Researcher: The target is a chemotaxis protein from Sphingomonadales, possibly a single domain of it: MSAPAISVASPELGEALAGELERASRLLGELAFELGSDETTLRRHLTGLQSIDHVTQIMLNIATVLRAGEGTDQLAGVTLEDVAGRLRASLN

The starting nanobody, numbered sequentially along its chain, is: QVQLVESGGGLVQAGGSLRLSCAASGYTSSIFLMGWYRQAPGKERELVAGIFLRLERTYYADSVKGRFTISRDNAKNTVYLQMNSLKPEDTAVYYCAALGYPEEPEIYWGQGTQVTVSS

Modeller: All structures and outcomes here are a structural model's predictions, plausible but unconfirmed by measurement.

Researcher: Does the binder tolerate serine in place of Phe32 and threonine in place of Arg54 without losing affinity?

Modeller: Yes, predicted affinity is about unchanged. In CDR1, Phe32 rests against the target's Leu49, Gln50 and Asp53, whereas serine only grazes Asp53. In CDR2, threonine gives up the salt bridge to Asp53 but still meets the target's Gln57. Neither the ring nor the bridge seems essential. The starting design remains the current lead.

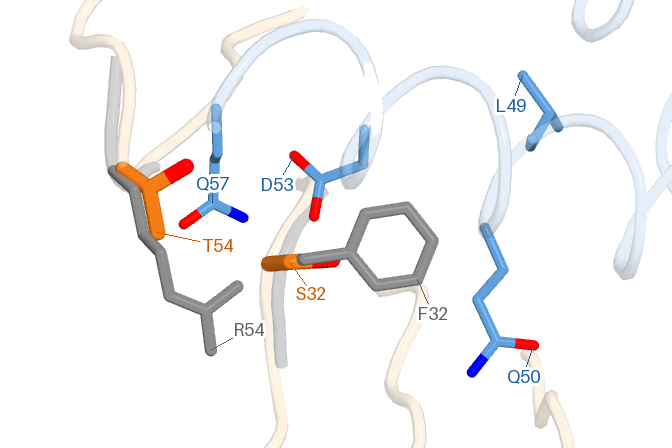
Serine in place of Phe32 and threonine in place of Arg54 near the target's Leu49, Gln50, Asp53 and Gln57, with old side chains gray, new ones orange and target residues blue. Throughout, dashed lines are the polar contacts of just the one model drawn; the description keeps to bonds found in a majority of the models.

Researcher: What's the binding outcome of alanine in place of Leu33, leucine in place of Phe52, phenylalanine in place of Tyr101 and arginine in place of Ile107?

Modeller: A large predicted reduction, with no reliable bound structure. Ile107, in CDR3, sits against the target's Leu42, Arg43 and Leu46, so arginine would bring positive charge to a greasy patch beside another arginine. That is a plausible cause, but the other substitutions could contribute.

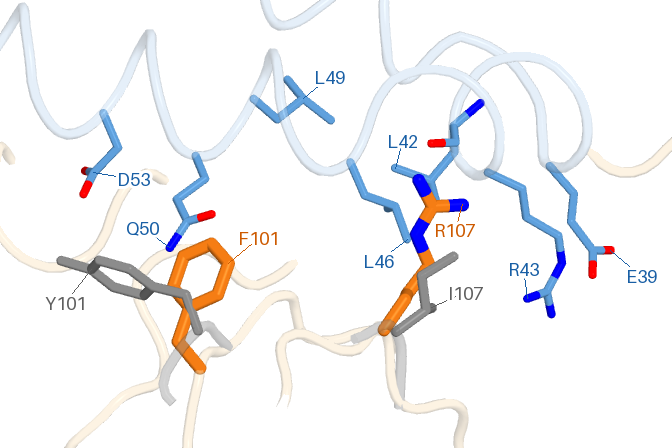
Arginine in place of Ile107 and phenylalanine in place of Tyr101, overlaid on the earlier pose near the target's Leu42, Arg43, Leu46 and Gln50.

Researcher: Say whether tryptophan in place of Phe52, glycine in place of Arg54, phenylalanine in place of Tyr59 and asparagine in place of Tyr101 hurt or help.

Modeller: They hurt predicted binding badly, and the model cannot place the mutant with confidence. In CDR2, Phe52 normally touches the target's Ala32 and Asp53, while Tyr59 covers Gly29 and Phe33. Much of that loop changes at once, so no single cause stands out.

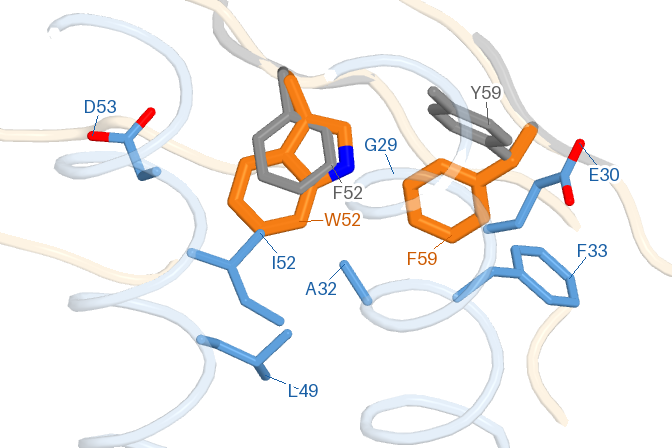
Phenylalanine in place of Tyr59 and tryptophan in place of Phe52, overlaid on the earlier pose near the target's Gly29, Ala32, Phe33 and Asp53.

Researcher: Would tryptophan in place of Phe52 with phenylalanine in place of Leu55 disrupt binding?

Modeller: No, modelled binding looks undisturbed, and the current lead stays. Tryptophan keeps the target's Ala32 and Asp53 and also reaches Ile52, while Phe55 lies on Thr56 and Leu60 as leucine does. There seems to be room for larger rings, so tryptophan alone is unlikely to explain the previous loss.

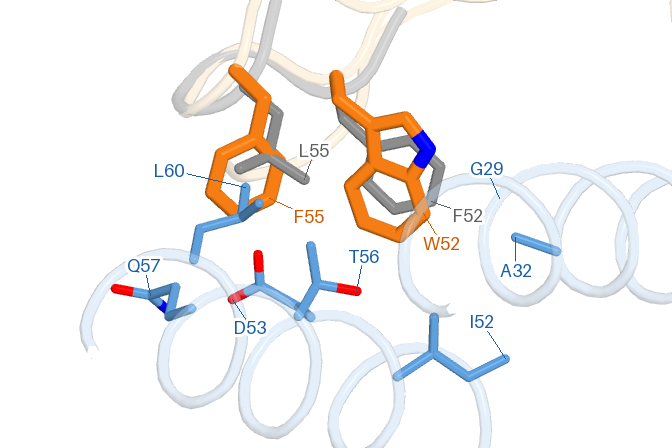
Tryptophan in place of Phe52 and phenylalanine in place of Leu55 beside the target's Ala32, Ile52, Asp53, Thr56 and Leu60.

Researcher: Is serine in place of Phe32 tolerated alongside proline in place of Ile107?

Modeller: No, predicted affinity falls sharply and no dependable pose emerges. Ser32 is accepted in the first mutant, so suspicion falls on proline, which constrains the backbone and may not cover the target's Leu42 and Leu46 as isoleucine does.

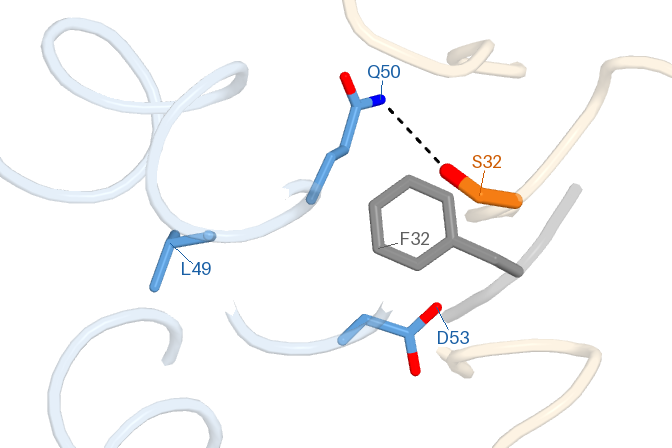
Serine in place of Phe32 near the target's Leu49, Gln50 and Asp53.

Researcher: What comes of aspartate in place of Leu33, lysine in place of Arg54, valine in place of Tyr101 and proline in place of Ile107?

Modeller: A steep reduction in predicted binding, with the pose uncertain. Proline recurs, and aspartate puts a charge where leucine brushes the target's hydrophobic Leu49. Either could be costly.

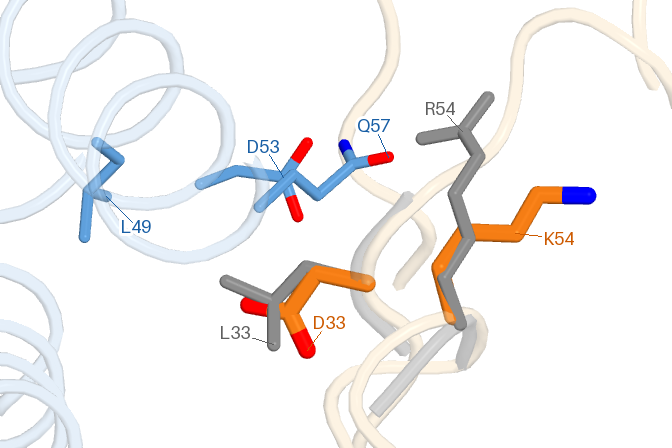
Lysine in place of Arg54 and aspartate in place of Leu33, overlaid on the earlier pose near the target's Leu49, Asp53 and Gln57.

Researcher: Do threonine in place of Arg54, lysine in place of Leu99, aspartate in place of Tyr101 and leucine in place of Ile107 hurt or help?

Modeller: They are predicted to hurt greatly, leaving no convincing complex. Leu99, in CDR3, nestles against the target's Leu42, Leu46 and Leu49. Burying lysine's charge among leucines is probably unfavorable, though this mutant doesn't isolate it.

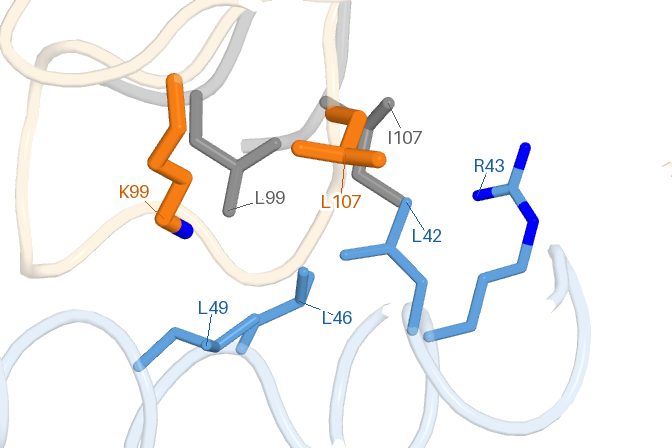
Lysine in place of Leu99 and leucine in place of Ile107, overlaid on the earlier pose near the target's Leu42, Arg43, Leu46 and Leu49.

Researcher: Would phenylalanine in place of both Leu99 and Ile107 disrupt binding?

Modeller: Yes, severely in the model, which settles on no trustworthy pose. Both original side chains meet the target's Leu42 and Leu46. The replacements are hydrophobic too, which suggests that this patch also selects for size and shape.

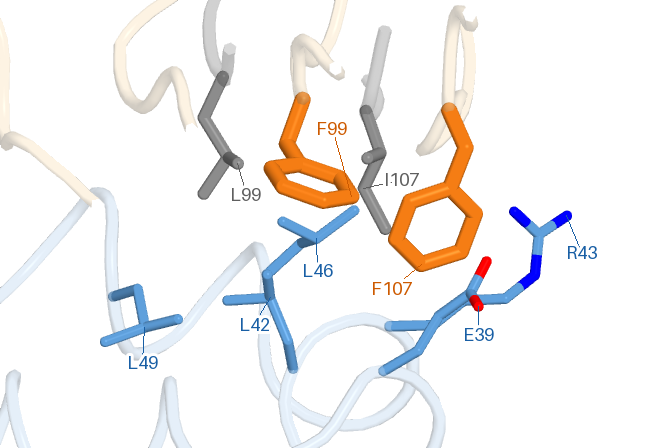
Phenylalanine in place of Leu99 and Ile107 near the target's Leu42, Arg43, Leu46 and Leu49.

Researcher: Are isoleucine in place of Phe32, tryptophan in place of Leu33, tyrosine in place of Arg57 and serine in place of Tyr101 tolerated?

Modeller: Yes, computed affinity holds level, so the current lead stands. Ile32 keeps the target's Gln50 and Asp53 but loses Leu49, and Trp33 makes no lasting contact. In CDR2, Arg57 hydrogen-bonds to the target's Ser25 but sits near the like-charged Arg26. Tyrosine removes that charge, bonds to Ser25's backbone and touches Gly29. Ser101 bonds through its backbone to Gln50. Gains and losses may cancel.

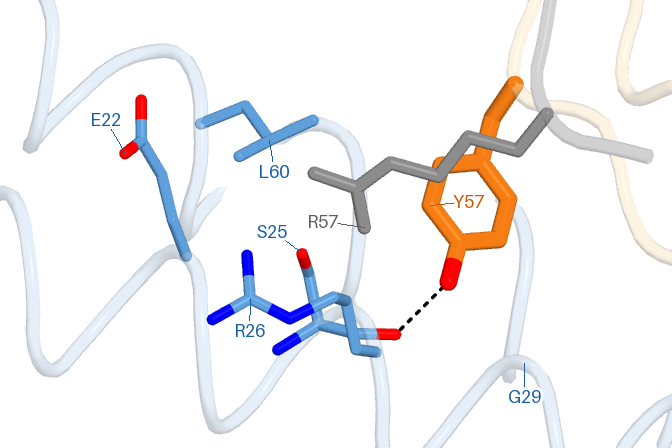
Tyrosine in place of Arg57 near the target's Ser25, Arg26 and Gly29.

Researcher: What's the outcome of phenylalanine in place of Arg57 and arginine in place of Tyr101?

Modeller: No meaningful predicted shift, and the mutant isn't kept. Phe57 trades the hydrogen bond for packing against the target's Ser25, Thr56 and Leu60, while Arg101 leans on Gln50 as tyrosine does. Both positions appear accommodating.

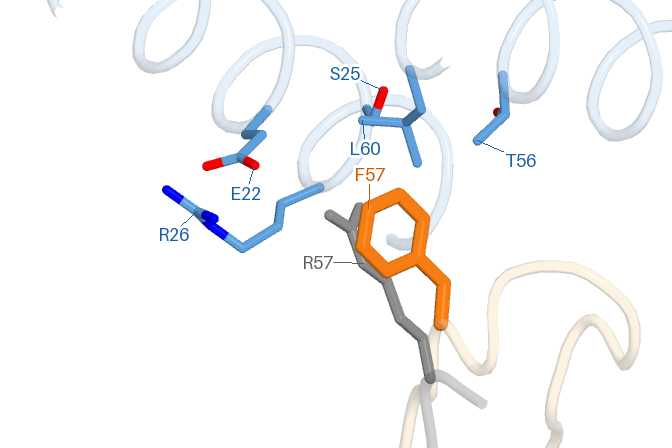
Phenylalanine in place of Arg57 near the target's Ser25, Arg26, Thr56 and Leu60.

Researcher: Say whether tyrosine in place of Leu99 and valine in place of Ile107 hurt or help.

Modeller: They hurt, with far weaker predicted binding and no credible pose. Tyrosine may crowd the target's Leu42, Leu46 and Leu49, while the shorter valine may leave a gap. Their effects can't be separated.

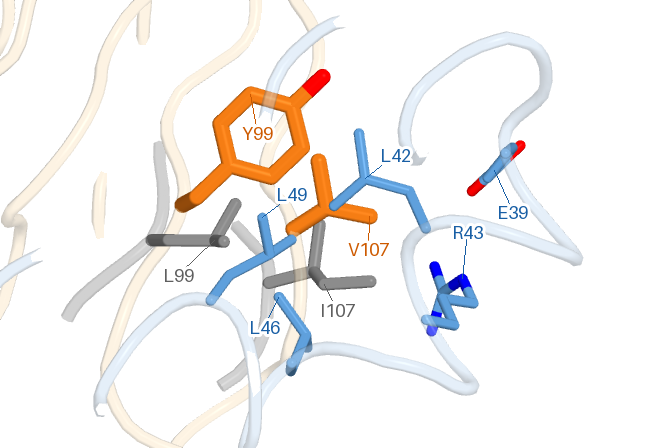
Tyrosine in place of Leu99 and valine in place of Ile107 near the target's Leu42, Arg43, Leu46 and Leu49.

Researcher: Would serine in place of Tyr101 and glutamine in place of Pro105 disrupt binding?

Modeller: No, expected binding is much the same, and the current lead is retained. Pro105, in CDR3, touches the target's Leu46 and Gln50. Glutamine keeps Leu46 and hydrogen-bonds to Thr47. Serine hardly reaches Gln50, but the binder's Pro102 now rests there, perhaps compensating.

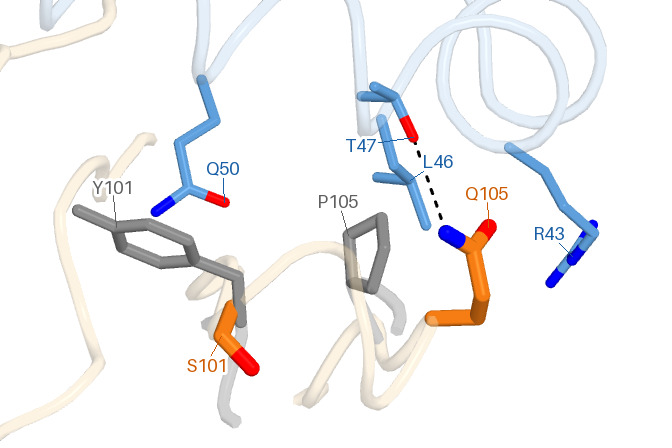
Glutamine in place of Pro105 and serine in place of Tyr101, with the old binder overlaid on the new pose, near the target's Leu46, Thr47 and Gln50.

Researcher: Are leucine in place of Phe32 and threonine in place of Leu55 tolerated?

Modeller: Yes, and predicted affinity even improves, making this the current lead. Leu32 keeps the target's Gln50 and Asp53, while the binder's Leu33 takes up Leu49. Thr55 holds Thr56 and Leu60 and adds Gln57, so a small polar side chain may suit that partly polar surface. The binder's Phe52 also gains the target's Ile52. Neither substitution can take sole credit.

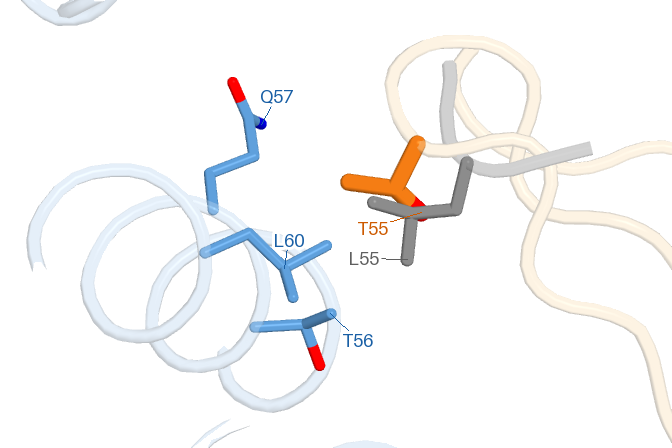
Threonine in place of Leu55 beside the target's Thr56, Gln57 and Leu60.

Researcher: On that lead, what's the outcome of lysine in place of Arg57 and tyrosine in place of Ile107?

Modeller: A large predicted reduction, without a well-defined complex. Arg57 here contacts the target's Ser25 and Leu60, but its position accepts quite different residues in earlier mutants. A bulky tyrosine against the target's Leu42, Arg43 and Leu46 is the likelier problem.

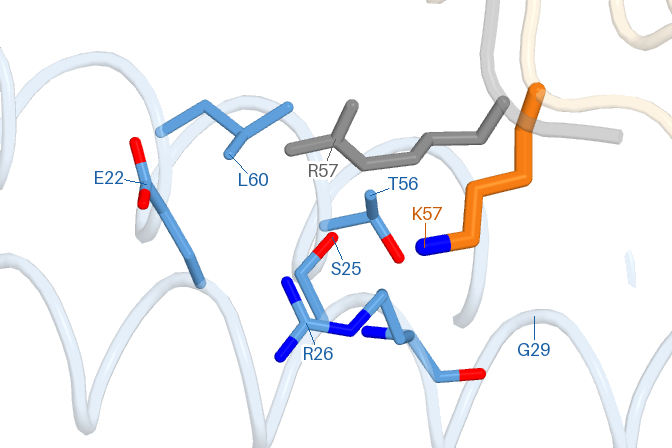
Lysine in place of Arg57 near the target's Ser25, Arg26 and Leu60.

Researcher: Do tyrosine in place of Leu32, lysine in place of Phe52, valine in place of Thr55 and lysine in place of Arg57 hurt or help?

Modeller: They hurt modelled binding heavily, and the pose becomes unreliable. Phe52 covers the target's Ala32, Ile52 and Asp53. Lysine might pair with the aspartate but would replace the ring's broad nonpolar face, which is one possible explanation among these changes.

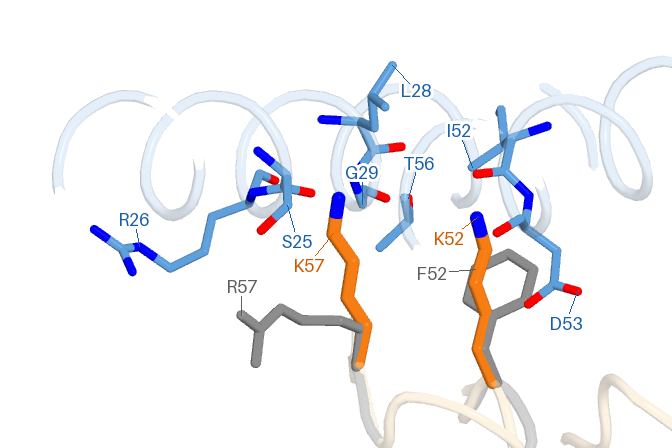
Lysine in place of Phe52 and Arg57, overlaid on the earlier pose near the target's Ser25, Arg26, Ile52 and Asp53.

Researcher: Would leucine in place of Phe52, tyrosine in place of Leu99, glutamine in place of Gly100 and serine in place of Tyr101 disrupt binding?

Modeller: Yes, predicted binding is far weaker. Leu52 leaves the target's Ala32, Ile52 and Asp53 for Gly29 and Phe33. Tyr99 keeps Leu46 and Leu49 and adds backbone hydrogen bonds to Leu46 and Gln50. Ser101 also bonds to Gln50, while Gln100 finds no steady partner. The binder's Leu33 loses Leu49, and its Tyr37 loses Leu42. The new polar contacts apparently don't make up for disturbed packing.

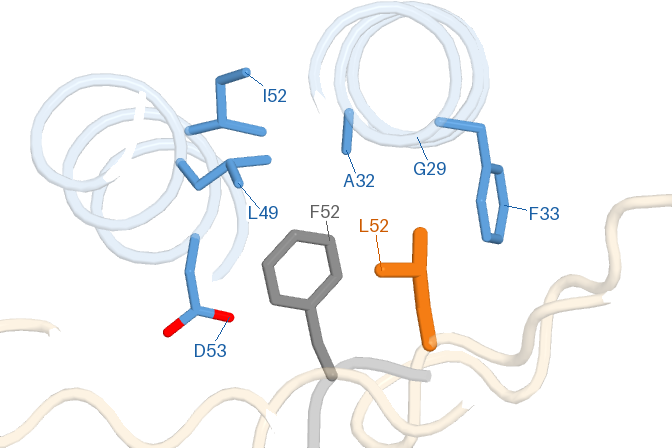
Leucine in place of Phe52 near the target's Gly29, Ala32, Phe33, Ile52 and Asp53.

Researcher: Are glutamine in place of Leu32, tyrosine in place of Arg54, arginine in place of Gly100 and glutamate in place of Tyr101 tolerated?

Modeller: No, much of the predicted affinity is lost, along with any clear pose. The original residues touch the target's Gln50, Asp53 and Gln57, apart from Gly100, which has no steady contact. Glutamate might repel Asp53, but the contacts don't settle the cause.

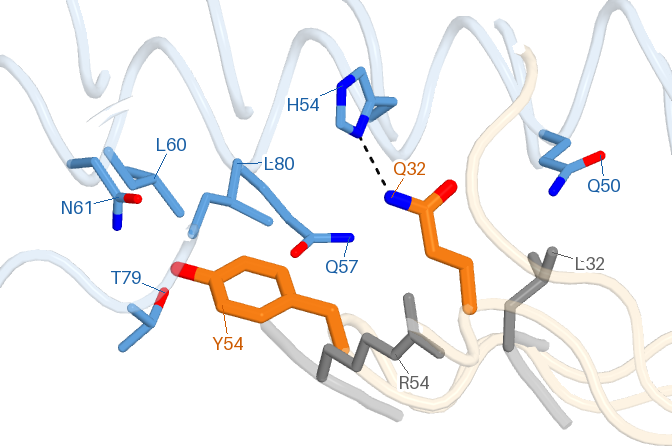
Tyrosine in place of Arg54 and glutamine in place of Leu32 near the target's Gln50, His54 and Gln57.

Researcher: What's the outcome of lysine in place of Arg54 and histidine in place of Tyr101?

Modeller: No meaningful predicted shift, so the current lead stays. Lysine meets the target's Gln57 as arginine does, while histidine only skims Gln50. Tyrosine's packing there seems dispensable.

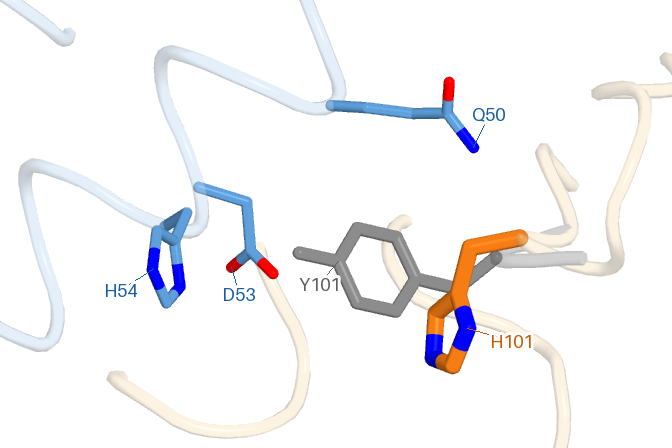
Histidine in place of Tyr101 near the target's Gln50, Asp53 and His54.

Researcher: Say whether phenylalanine in place of Leu32, leucine in place of Arg57, valine in place of Gly100 and glycine in place of Pro102 hurt or help.

Modeller: They help predicted binding, and this becomes the current lead. Phe32 regains the target's Leu49. Leu57 gives up a hydrogen bond but lies against Ser25 and Gly29, with no charge to oppose Arg26. Val100 barely reaches Gln50, but Gly102 bonds to it through its backbone, where proline has no steady contact. The binder's Tyr101 now hydrogen-bonds to Asp53, and Leu99 recovers Leu42. Glycine may let CDR3 settle better, though no substitution is isolated.

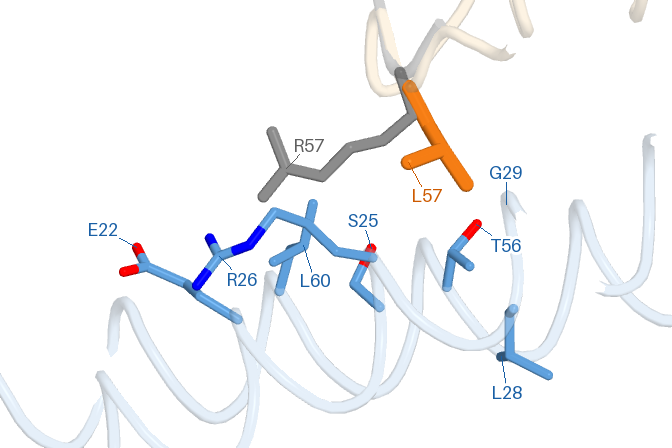
Leucine in place of Arg57 near the target's Ser25, Arg26 and Gly29.

Researcher: Which design is best overall?

Modeller: That one, with a confidently modelled interface and far better predicted binding than the start. It carries Thr55, Leu57, Val100 and Gly102, with Phe32 restored: QVQLVESGGGLVQAGGSLRLSCAASGYTSSIFLMGWYRQAPGKERELVAGIFLRTELTYYADSVKGRFTISRDNAKNTVYLQMNSLKPEDTAVYYCAALVYGEEPEIYWGQGTQVTVSS

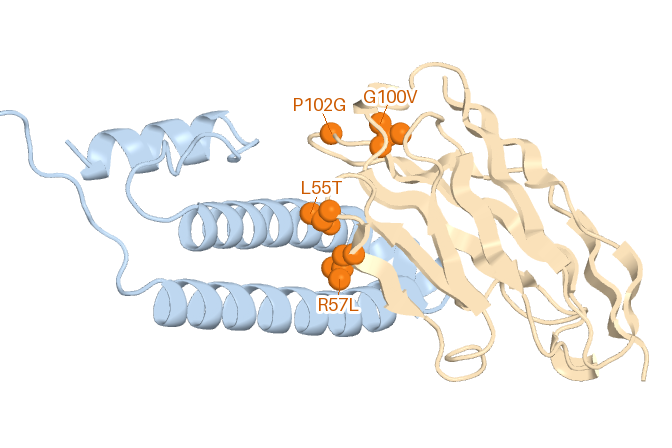
The final complex, with the target pale blue, the binder pale orange and side chains that differ from the start as orange spheres.

Researcher: What does this target want from a binder?

Modeller: The predictions favor Leu99 and Ile107 against the target's helical patch of Leu42, Leu46 and Leu49. Every mutant altering either fares far worse, though always with other substitutions present. They also favor an aromatic residue at binder position 52, over the target's Ala32, Ile52 and Asp53, with Tyr59 against Phe33.

The binder's framework supplies contacts that no mutant tests: Tyr37, Glu44, Leu47 and Trp109 gather around the target's Gly36 to Leu42, and Arg45 forms a salt bridge with Glu39.

Binder positions 32, 54, 55, 57 and 101 are more forgiving. The best predicted combination has threonine at 55, an uncharged leucine at 57, and Tyr101 and Gly102 hydrogen-bonding around the target's Gln50, Asp53 and Gln57. The predictions argue against charge, proline or rings on the leucine patch, and against trading its close fit for extra hydrogen bonds.